Researcher: How does a nanobody grip a patch of loops where proline and phenylalanine sit among arginines and acidic side chains? The target is a Roadblock/LAMTOR2 domain-containing protein from an Acidobacteriota bacterium.

Target sequence: MSFRDILADLLQTTRGAIGAAFLDSEGESVEVASARPFDTDDHELRVIGAYAGIFLSHLRRIAEATNSGSSARFKIDFAASRIFCCALGDGYYLVAVVDAAAVEGTVWQGLERCRAALLAEM

Starting nanobody: QVQLQESGGGLVQAGGSLRLSCAASAADISEYNMGWYRQAPGKERAAAAAATFGGTPLAADSVKGRFTISRDNAKNTVYLQMNSLKPEDTAVYYCAAADFNRVGELYWGQGTQVTVSS

Backbone model:
């Protein structure tokens, strides 16, 4: 199963998903996918992914400073959309953009399945 | 299941405006992500604008700021307001609905022709 297929499955099984990106430790997109009909462009997803990596690096520093354990995950809620981010290890991370009406627990469950599938293919 | 009918296409001069409508039947669009695709002569059909089931609009870079998608769930209708039209916007415009339960599948309208003259 390709990285593109794994991201596409996340998008197809997560109600409200708009797009997802899988990124390396330098913030470069390894793979990007958009849910139809949101397959307008992938430029914004790559930019969002890069910014999410910067936030994740700051959260890791906070976790270290507070002895809070391994890499954090985070979400950002905007009026119209939500961004979810989680680490995979070795600096890789996963970002999803979803509709503001999406159910948070469903998104986290989808991200965990996607994370596990990506790790199995790495 | 959902049936889609576009209207509002036509011939317009560059710089002009058109508003496309997509009337839906046989299903309630409040449960669907909705989009407008376009197919220019000799090119593949490509997404131009979309709205989530929650109403969040998106647009392709080539039409951003010029095209606005909206939906009226009470009328079961989706609109595409197209402003500052360019000859490059000449295409057949298709309304599309995405059913979350149909993996990778879109329901399509029949299309409406938009022609922008210079």
């Amino acid at each position: 199963m390709s990285f593109r297929d794994i991201l596409a499955d996340l998008l197809q099984t997560t109600r409200g998903a708009i797009g997802a990106a899988f990124l390396d430790s330098e913030g470069e997109s390894v793979e990007v996918a958009s849910a139809r009909p949101f397959d307008t462009d992938d430029h914004e997803l790559r930019v969002i992914g890069a910014y999410a990596g910067i936030f994740l690096s700051h959260l890791r520093r906070i976790a270290e400073a507070t002895n809070s354990g391994s890499s954090a995950r985070f979400k950002i809620d905007f009026a119209a959309s939500r961004i979810f981010c989680c680490a995979l290890g070795d600096g890789y991370y996963l970002v999803a953009v979803v509709d503001a009406a999406a159910v948070e627990g469903t998104v986290w469950q989808g991200l965990e399945r996607c994370r596990a599938a990506l790790l199995a293919e790495m | 299941q959902v049936q889609l009918q576009e209207s509002g296409g036509g011939l317009v001069q560059a710089g002009g405006s058109l508003r496309l409508s997509c009337a839906a039947s046989a299903a309630d669009i409040s449960e669907y992500n909705m989009g407008w695709y376009r197919q220019a002569p000799g090119k593949e059909r490509a997404a131009a604008a979309a709205a989530t089931f929650g109403g969040t609009p998106l647009a392709a870079d080539s039409v951003k700021g010029r095209f606005t998608i909206s939906r009226d769930n009470a009328k079961n209708t989706v609109y595409l307001q197209m402003n500052s039209l360019k000859p490059e916007d000449t295409a057949v415009y298709y309304c599309a609905a995405a059913d979350f339960n149909r993996v990778g599948e879109l329901y399509w309208g029949q299309g409406t022709q938009v022609t922008v003259s210079s």

Modeller: It has to cover the nonpolar groups while leaving the charges with partners or water. All structures and binding outcomes here are computer predictions, not measurements. Numbering runs sequentially along each chain, without an antibody scheme.

Researcher: Binder A50, in CDR2, rests against target P37 and F38. Should A50F count as a gain-of-binding mutation?

Modeller: No, it is predicted to lose binding heavily. No reliable pose emerges, perhaps because a ring cannot fit where the methyl group sits. The starting sequence remains the working design, which changes only when a design improves on it.

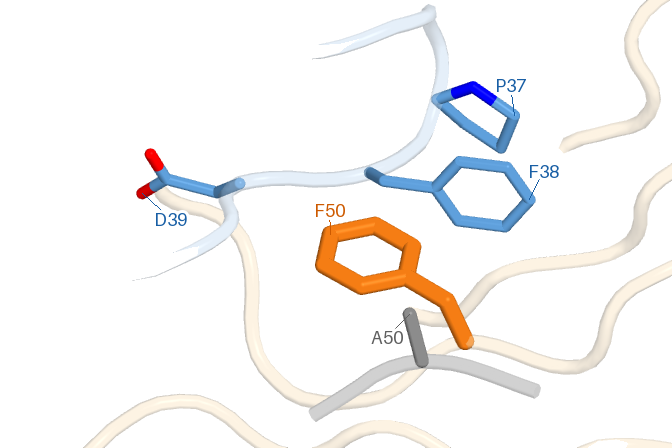
A50F beside target P37, F38 and D39, with the old side chain gray, the new one orange and target residues blue. In every panel, a dashed line is a polar contact in that particular model; the text goes by what most predictions agree on, which may be fewer bonds.

Researcher: A50T puts something smaller against the same pair. Does it bind better or worse than the working design?

Modeller: Much worse, by prediction, again without a dependable pose. Even threonine's small, polar branch seems too much here.

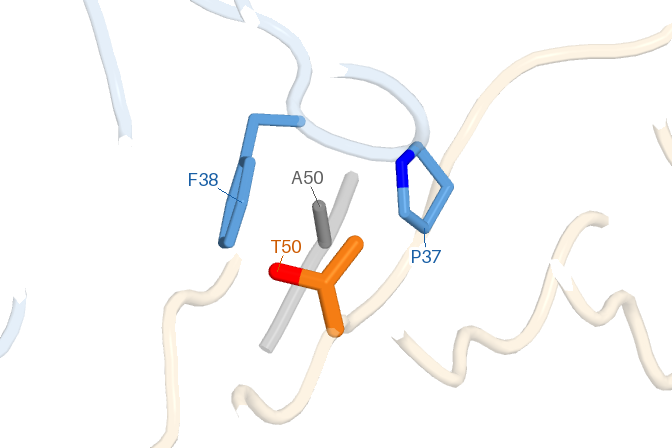
A50T beside target P37 and F38.

Researcher: Binder G35 in CDR1 grazes target P37, while CDR3's V103 and L106 lie against target Q12 and R36. Tell me plainly whether G35V/V103S/L106F helps or harms.

Modeller: It harms predicted binding badly. The binder has no convincing placement, so contacts cannot show which mutation is responsible.

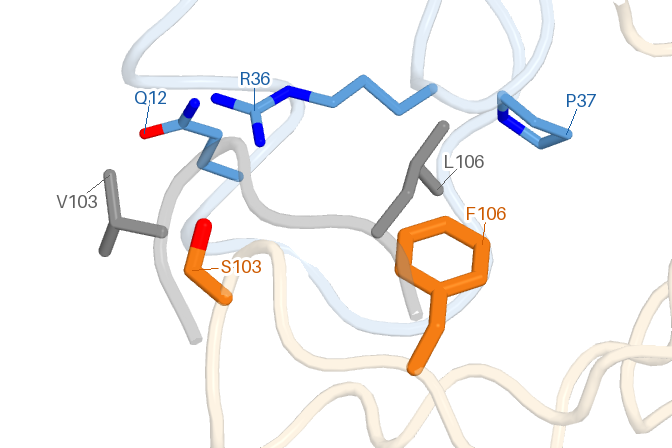
V103S and L106F with target Q12, R36 and P37.

Researcher: CDR1's N33 touches target P37 and F38, near G35's light contact. Were the binder to carry N33S/G35L, how would it fare?

Modeller: Likely far worse, with no settled pose in the prediction. Leucine may crowd the target loop, or serine may give up useful packing.

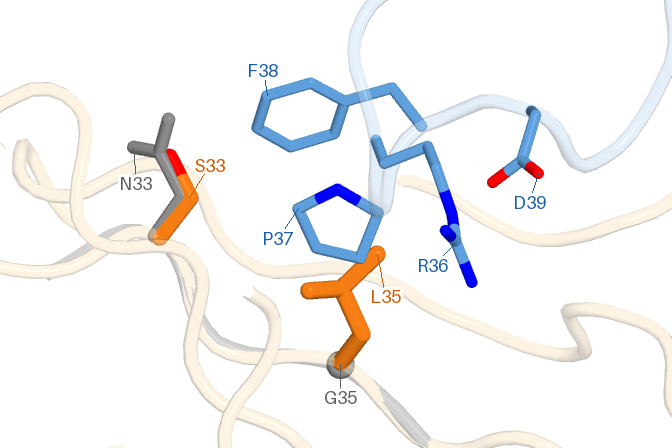
N33S/G35L laid onto the earlier pose, with target R36, P37, F38 and D39.

Researcher: In CDR2, F53 contacts target R15, G16 and A101, while T56 hydrogen-bonds to target D99 and the A80 backbone. What happens with F53Y/T56L?

Modeller: Predicted binding improves, and this becomes the working design. Y53 keeps the same neighbours, and L56 rests on target A80 without either hydrogen bond. Nonpolar packing may repay their loss, or the tyrosine hydroxyl may suit its polar surroundings; this design doesn't separate the two.

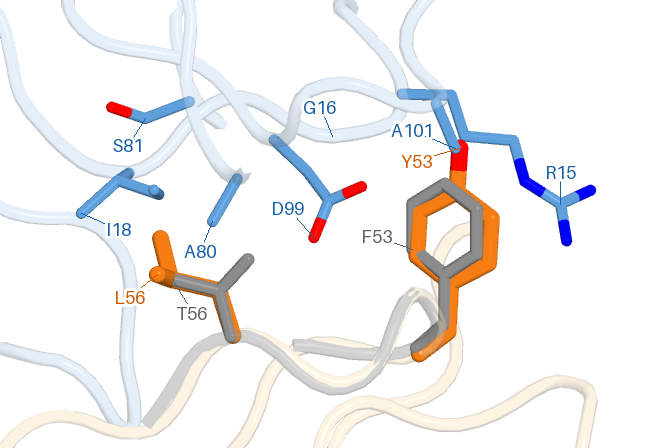
F53Y/T56L with target R15, G16, A80, D99 and A101.

Researcher: Binder L106 lies along target R36. Does L106D lose or gain affinity?

Modeller: It loses a great deal of predicted affinity, and no trustworthy pose remains. Although aspartate offers the opposite charge, arginine also has a hydrocarbon stem, which leucine probably covers better.

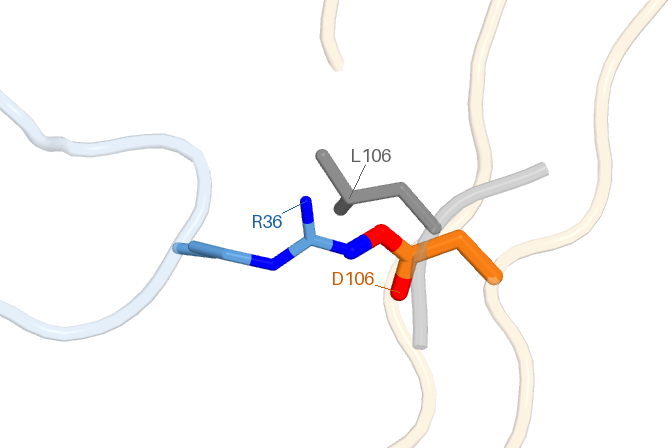
L106D beside target R36.

Researcher: Binder G35 skims target P37, and V103 meets target Q12. Would G35Y/V103N be a gain?

Modeller: No, a large predicted loss. Y35 reaches target P37, but N103 hardly meets Q12, and the pose shifts. Despite new contacts elsewhere, binder N33 leaves target P37 and F38, and binder Y37 loses its hydrogen bond to target D39. The added ring may push the binder out of place.

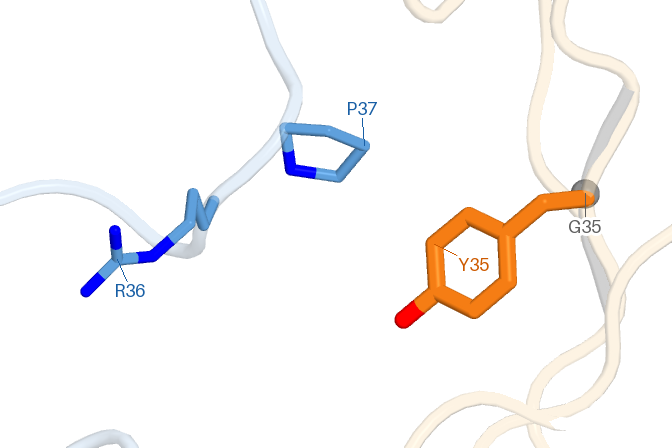
G35Y with target R36 and P37, the old binder laid onto the new pose.

Researcher: CDR2's G54 and A59 only brush target D99 and T40, respectively. If I'm considering ordering G54Y/A59L, should I expect better or worse binding?

Modeller: Worse; computed binding drops sharply, with no credible pose. A light contact need not mean spare room, and either larger side chain could be at fault.

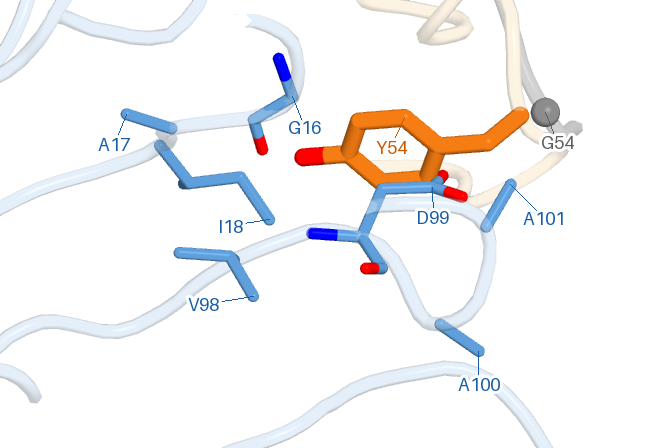
G54Y laid onto the earlier pose, near target G16, I18, D99 and A101.

Researcher: Does V103P, at the binder's contact with target Q12, help or harm?

Modeller: It helps in the prediction and joins the working design. Proline touches the same glutamine, so contacts don't explain the gain. Its ring may hold CDR3 in a suitable shape.

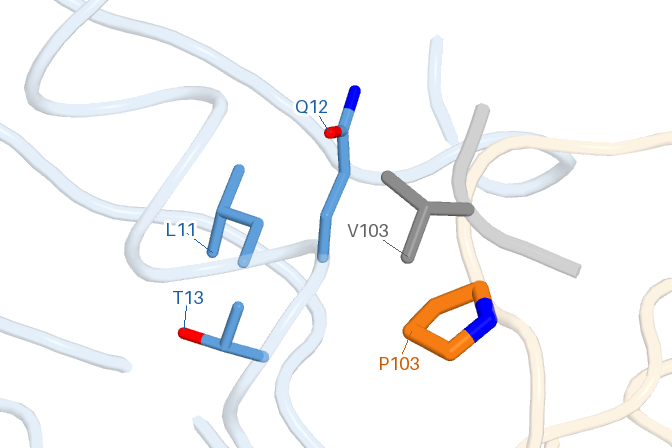
V103P beside target L11, Q12 and T13.

Researcher: In CDR3, F100 leans on target R15, and G104 just reaches target Q12. How would F100L/G104N fare?

Modeller: It is predicted to fare better, and both mutations carry forward. L100 stays against R15, while N104 packs against Q12 and hydrogen-bonds to it. That pairing of amides is a plausible reason, though its effect isn't isolated.

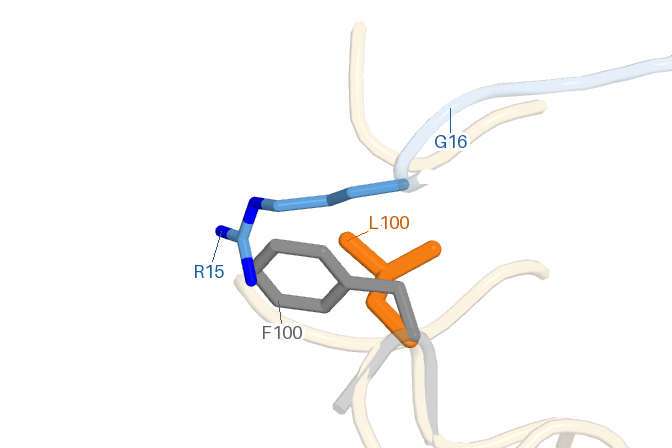
F100L beside target R15 and G16.

Researcher: Binder P57 has no lasting target contact, L58 touches target F38, and L100 touches target R15. What happens with P57T/L58I/L100F?

Modeller: Modelled binding improves, so all three enter the working design. T57 still lacks a steady partner, I58 meets target F38 and T40, and the restored F100 spans target Q12, T13, T14 and R15. Binder E31 gains a backbone hydrogen bond with R15 and L56 reaches target I18, though some packing elsewhere is lost. Broader coverage may explain the gain, but no single mutation can take the credit.

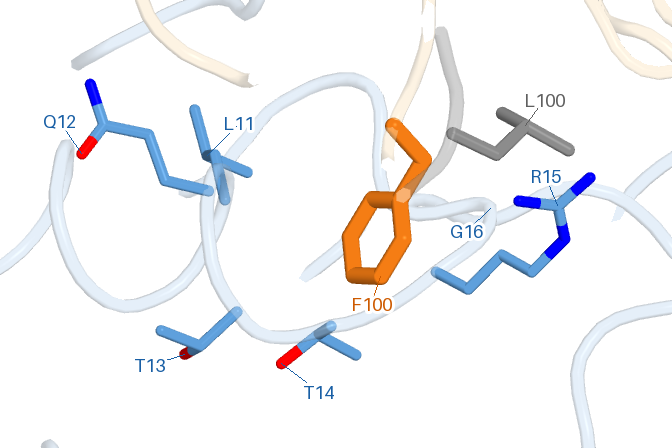
L100F with the target stretch from L11 to G16.

Researcher: Binder Y53 now sits against target R15 and G16. Does the reversion Y53F lose or gain affinity?

Modeller: It loses much of its predicted affinity. F53 scarcely reaches those residues, and binder E31's backbone hydrogen bond with R15 disappears. Only a hydroxyl is removed, so that group seems important in this design, possibly for positioning the ring.

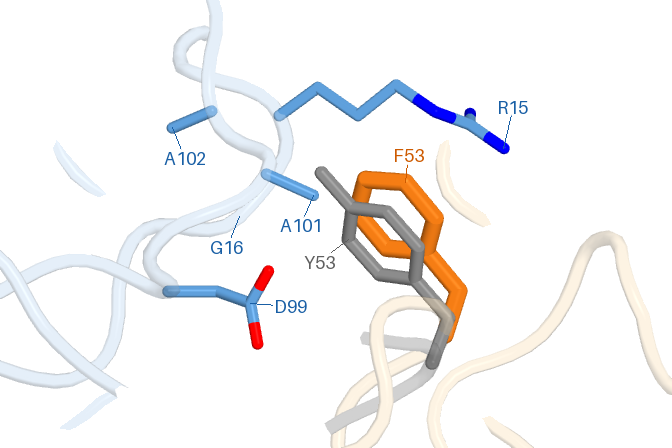
Y53F with target R15, G16, D99 and A101.

Researcher: L106G removes the binder side chain resting on target R36. Does that count as a gain?

Modeller: No, expected binding falls steeply. Glycine makes no stable contact, and extra packing elsewhere doesn't compensate. Together with L106D, this suggests that the position needs a nonpolar side chain against the arginine.

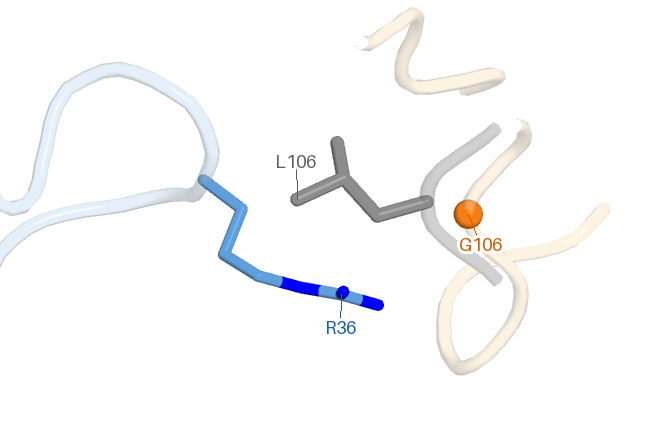
L106G beside target R36.

Researcher: Binder I58 lies against target F38 and T40. Is I58D better or worse?

Modeller: Far worse, as modelled. Aspartate still touches F38 and hydrogen-bonds to T40, but it brings negative charge near target E44. Binder A60 and D61 also lose packing with target T40 and D41. Repulsion and the cost of drawing a charge out of water probably outweigh the new bond.

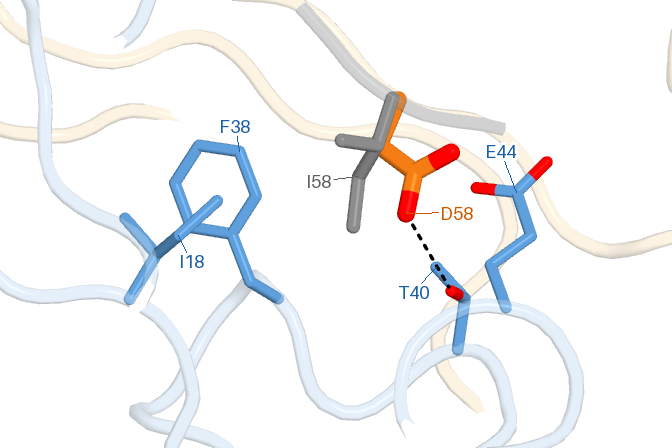
I58D with target I18, F38, T40 and E44.

Researcher: Binder Y53 covers target R15 and G16, and F100 covers target Q12 through R15. Does Y53H/F100W help or harm?

Modeller: It harms predicted binding. H53 hydrogen-bonds to target D99, and W100 moves to target G16, D99 and A101. Other contacts form, but binder E31 and T52 lose their hydrogen bonds with target R15 and D99. The new rings seem to trade a good arrangement for a poorer one.

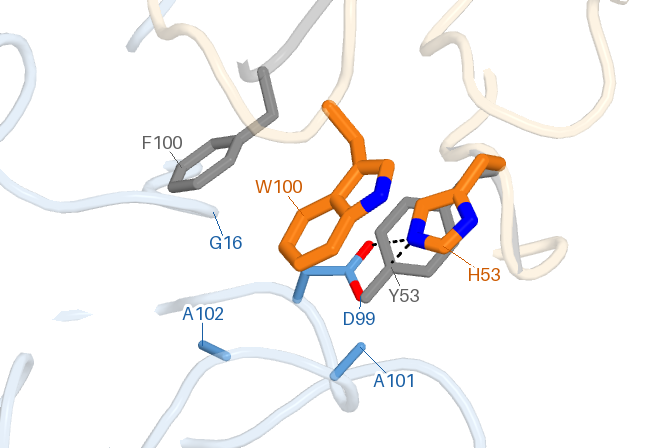
Y53H/F100W with target G16, D99 and A101, the old binder laid onto the new pose.

Researcher: Binder N33 contacts target F38, G55 brushes target D99, and F100 spans target Q12 through R15. How would N33F/G55Y/F100H fare?

Modeller: Likely far worse; the prediction yields no secure pose. Crowding from the added rings or weaker packing by histidine could each contribute.

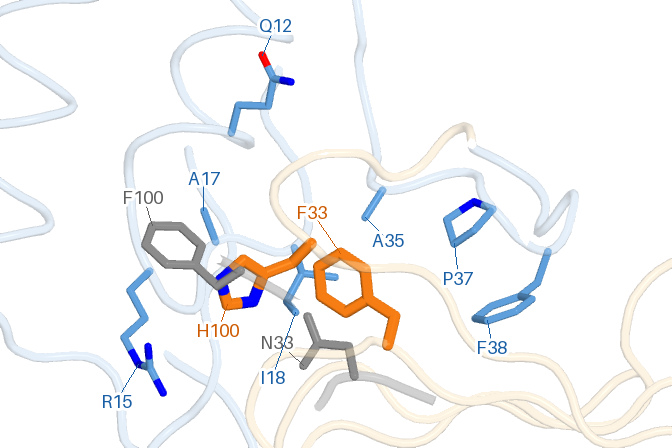
N33F and F100H with target Q12, R15, P37 and F38.

Researcher: What happens with G54N alone, where the binder's glycine grazes target D99?

Modeller: Computed binding deteriorates greatly, leaving the placement uncertain. Since the design containing G54Y also suffers, this position may lack room for a side chain or need a backbone bend that favors glycine.

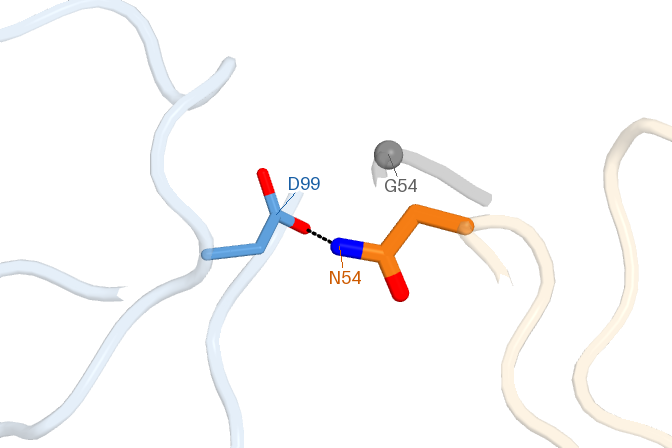
G54N beside target D99.

Researcher: Binder A50 touches target P37 and F38, and L56 touches target I18, A80 and S81. Does A50V/L56D lose or gain affinity?

Modeller: It is predicted to lose heavily, with no reliable pose. Valine may crowd position 50, as phenylalanine and threonine seem to, while aspartate would put charge against a largely nonpolar patch. Either could suffice.

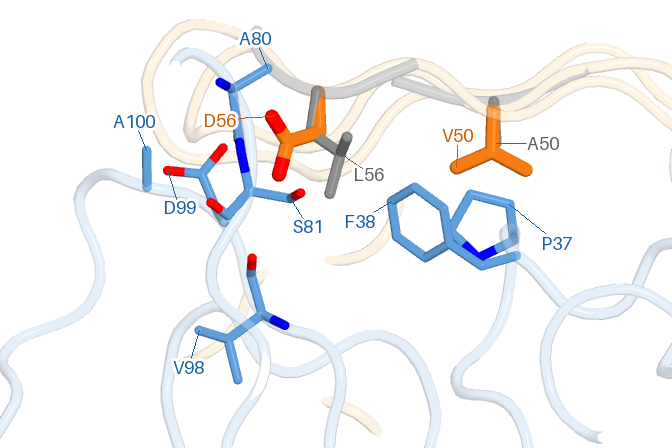
A50V/L56D laid onto the earlier pose, with target P37, F38, A80, S81 and D99.

Researcher: Which design is best overall?

Modeller: The one carrying F53Y/T56L/P57T/L58I/V103P/G104N, with F100 as in the start. Its predicted binding is far better than the starting nanobody's, and its interface is modelled with confidence.

Final sequence: QVQLQESGGGLVQAGGSLRLSCAASAADISEYNMGWYRQAPGKERAAAAAATYGGLTIAADSVKGRFTISRDNAKNTVYLQMNSLKPEDTAVYYCAAADFNRPNELYWGQGTQVTVSS

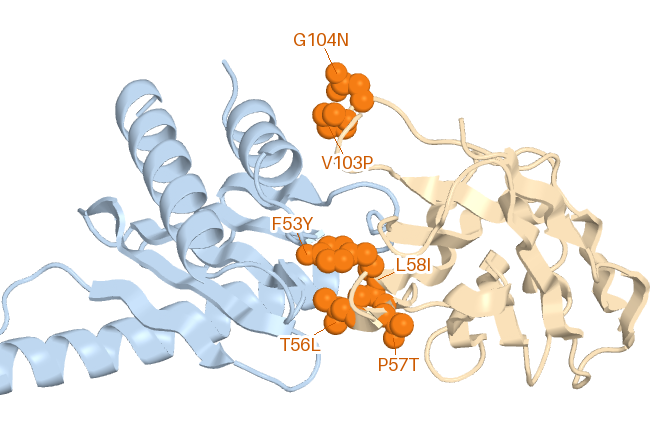
The final complex, with the target pale blue, the binder pale orange and side chains that differ from the start as orange spheres.

Researcher: What does this target want from a binder?

Modeller: The predictions favor a close fit around the target loop from P37 to T40, supplied by binder N33, Y37, A47, a small A50 and a nonpolar I58. Polar links surround it: binder Y37 to target D39, T52 to target D99, and K64 to target E44.

Along target Q12 to G16, they favor tyrosine at binder position 53 and proline at 103. The best design also has an aromatic F100 and a hydrogen-bonding N104 there, plus a nonpolar L56 against target I18 and A80, though these three are assessed only alongside other mutations. Against target R36, leucine is favored at binder position 106.

They argue against enlarging binder A50, replacing G54, removing Y53's hydroxyl, stripping away L106's side chain, or putting aspartate at 58 or 106. Bulk at binder positions 35 and 55 and charge at 56 also look risky, but that evidence comes only from combined mutations.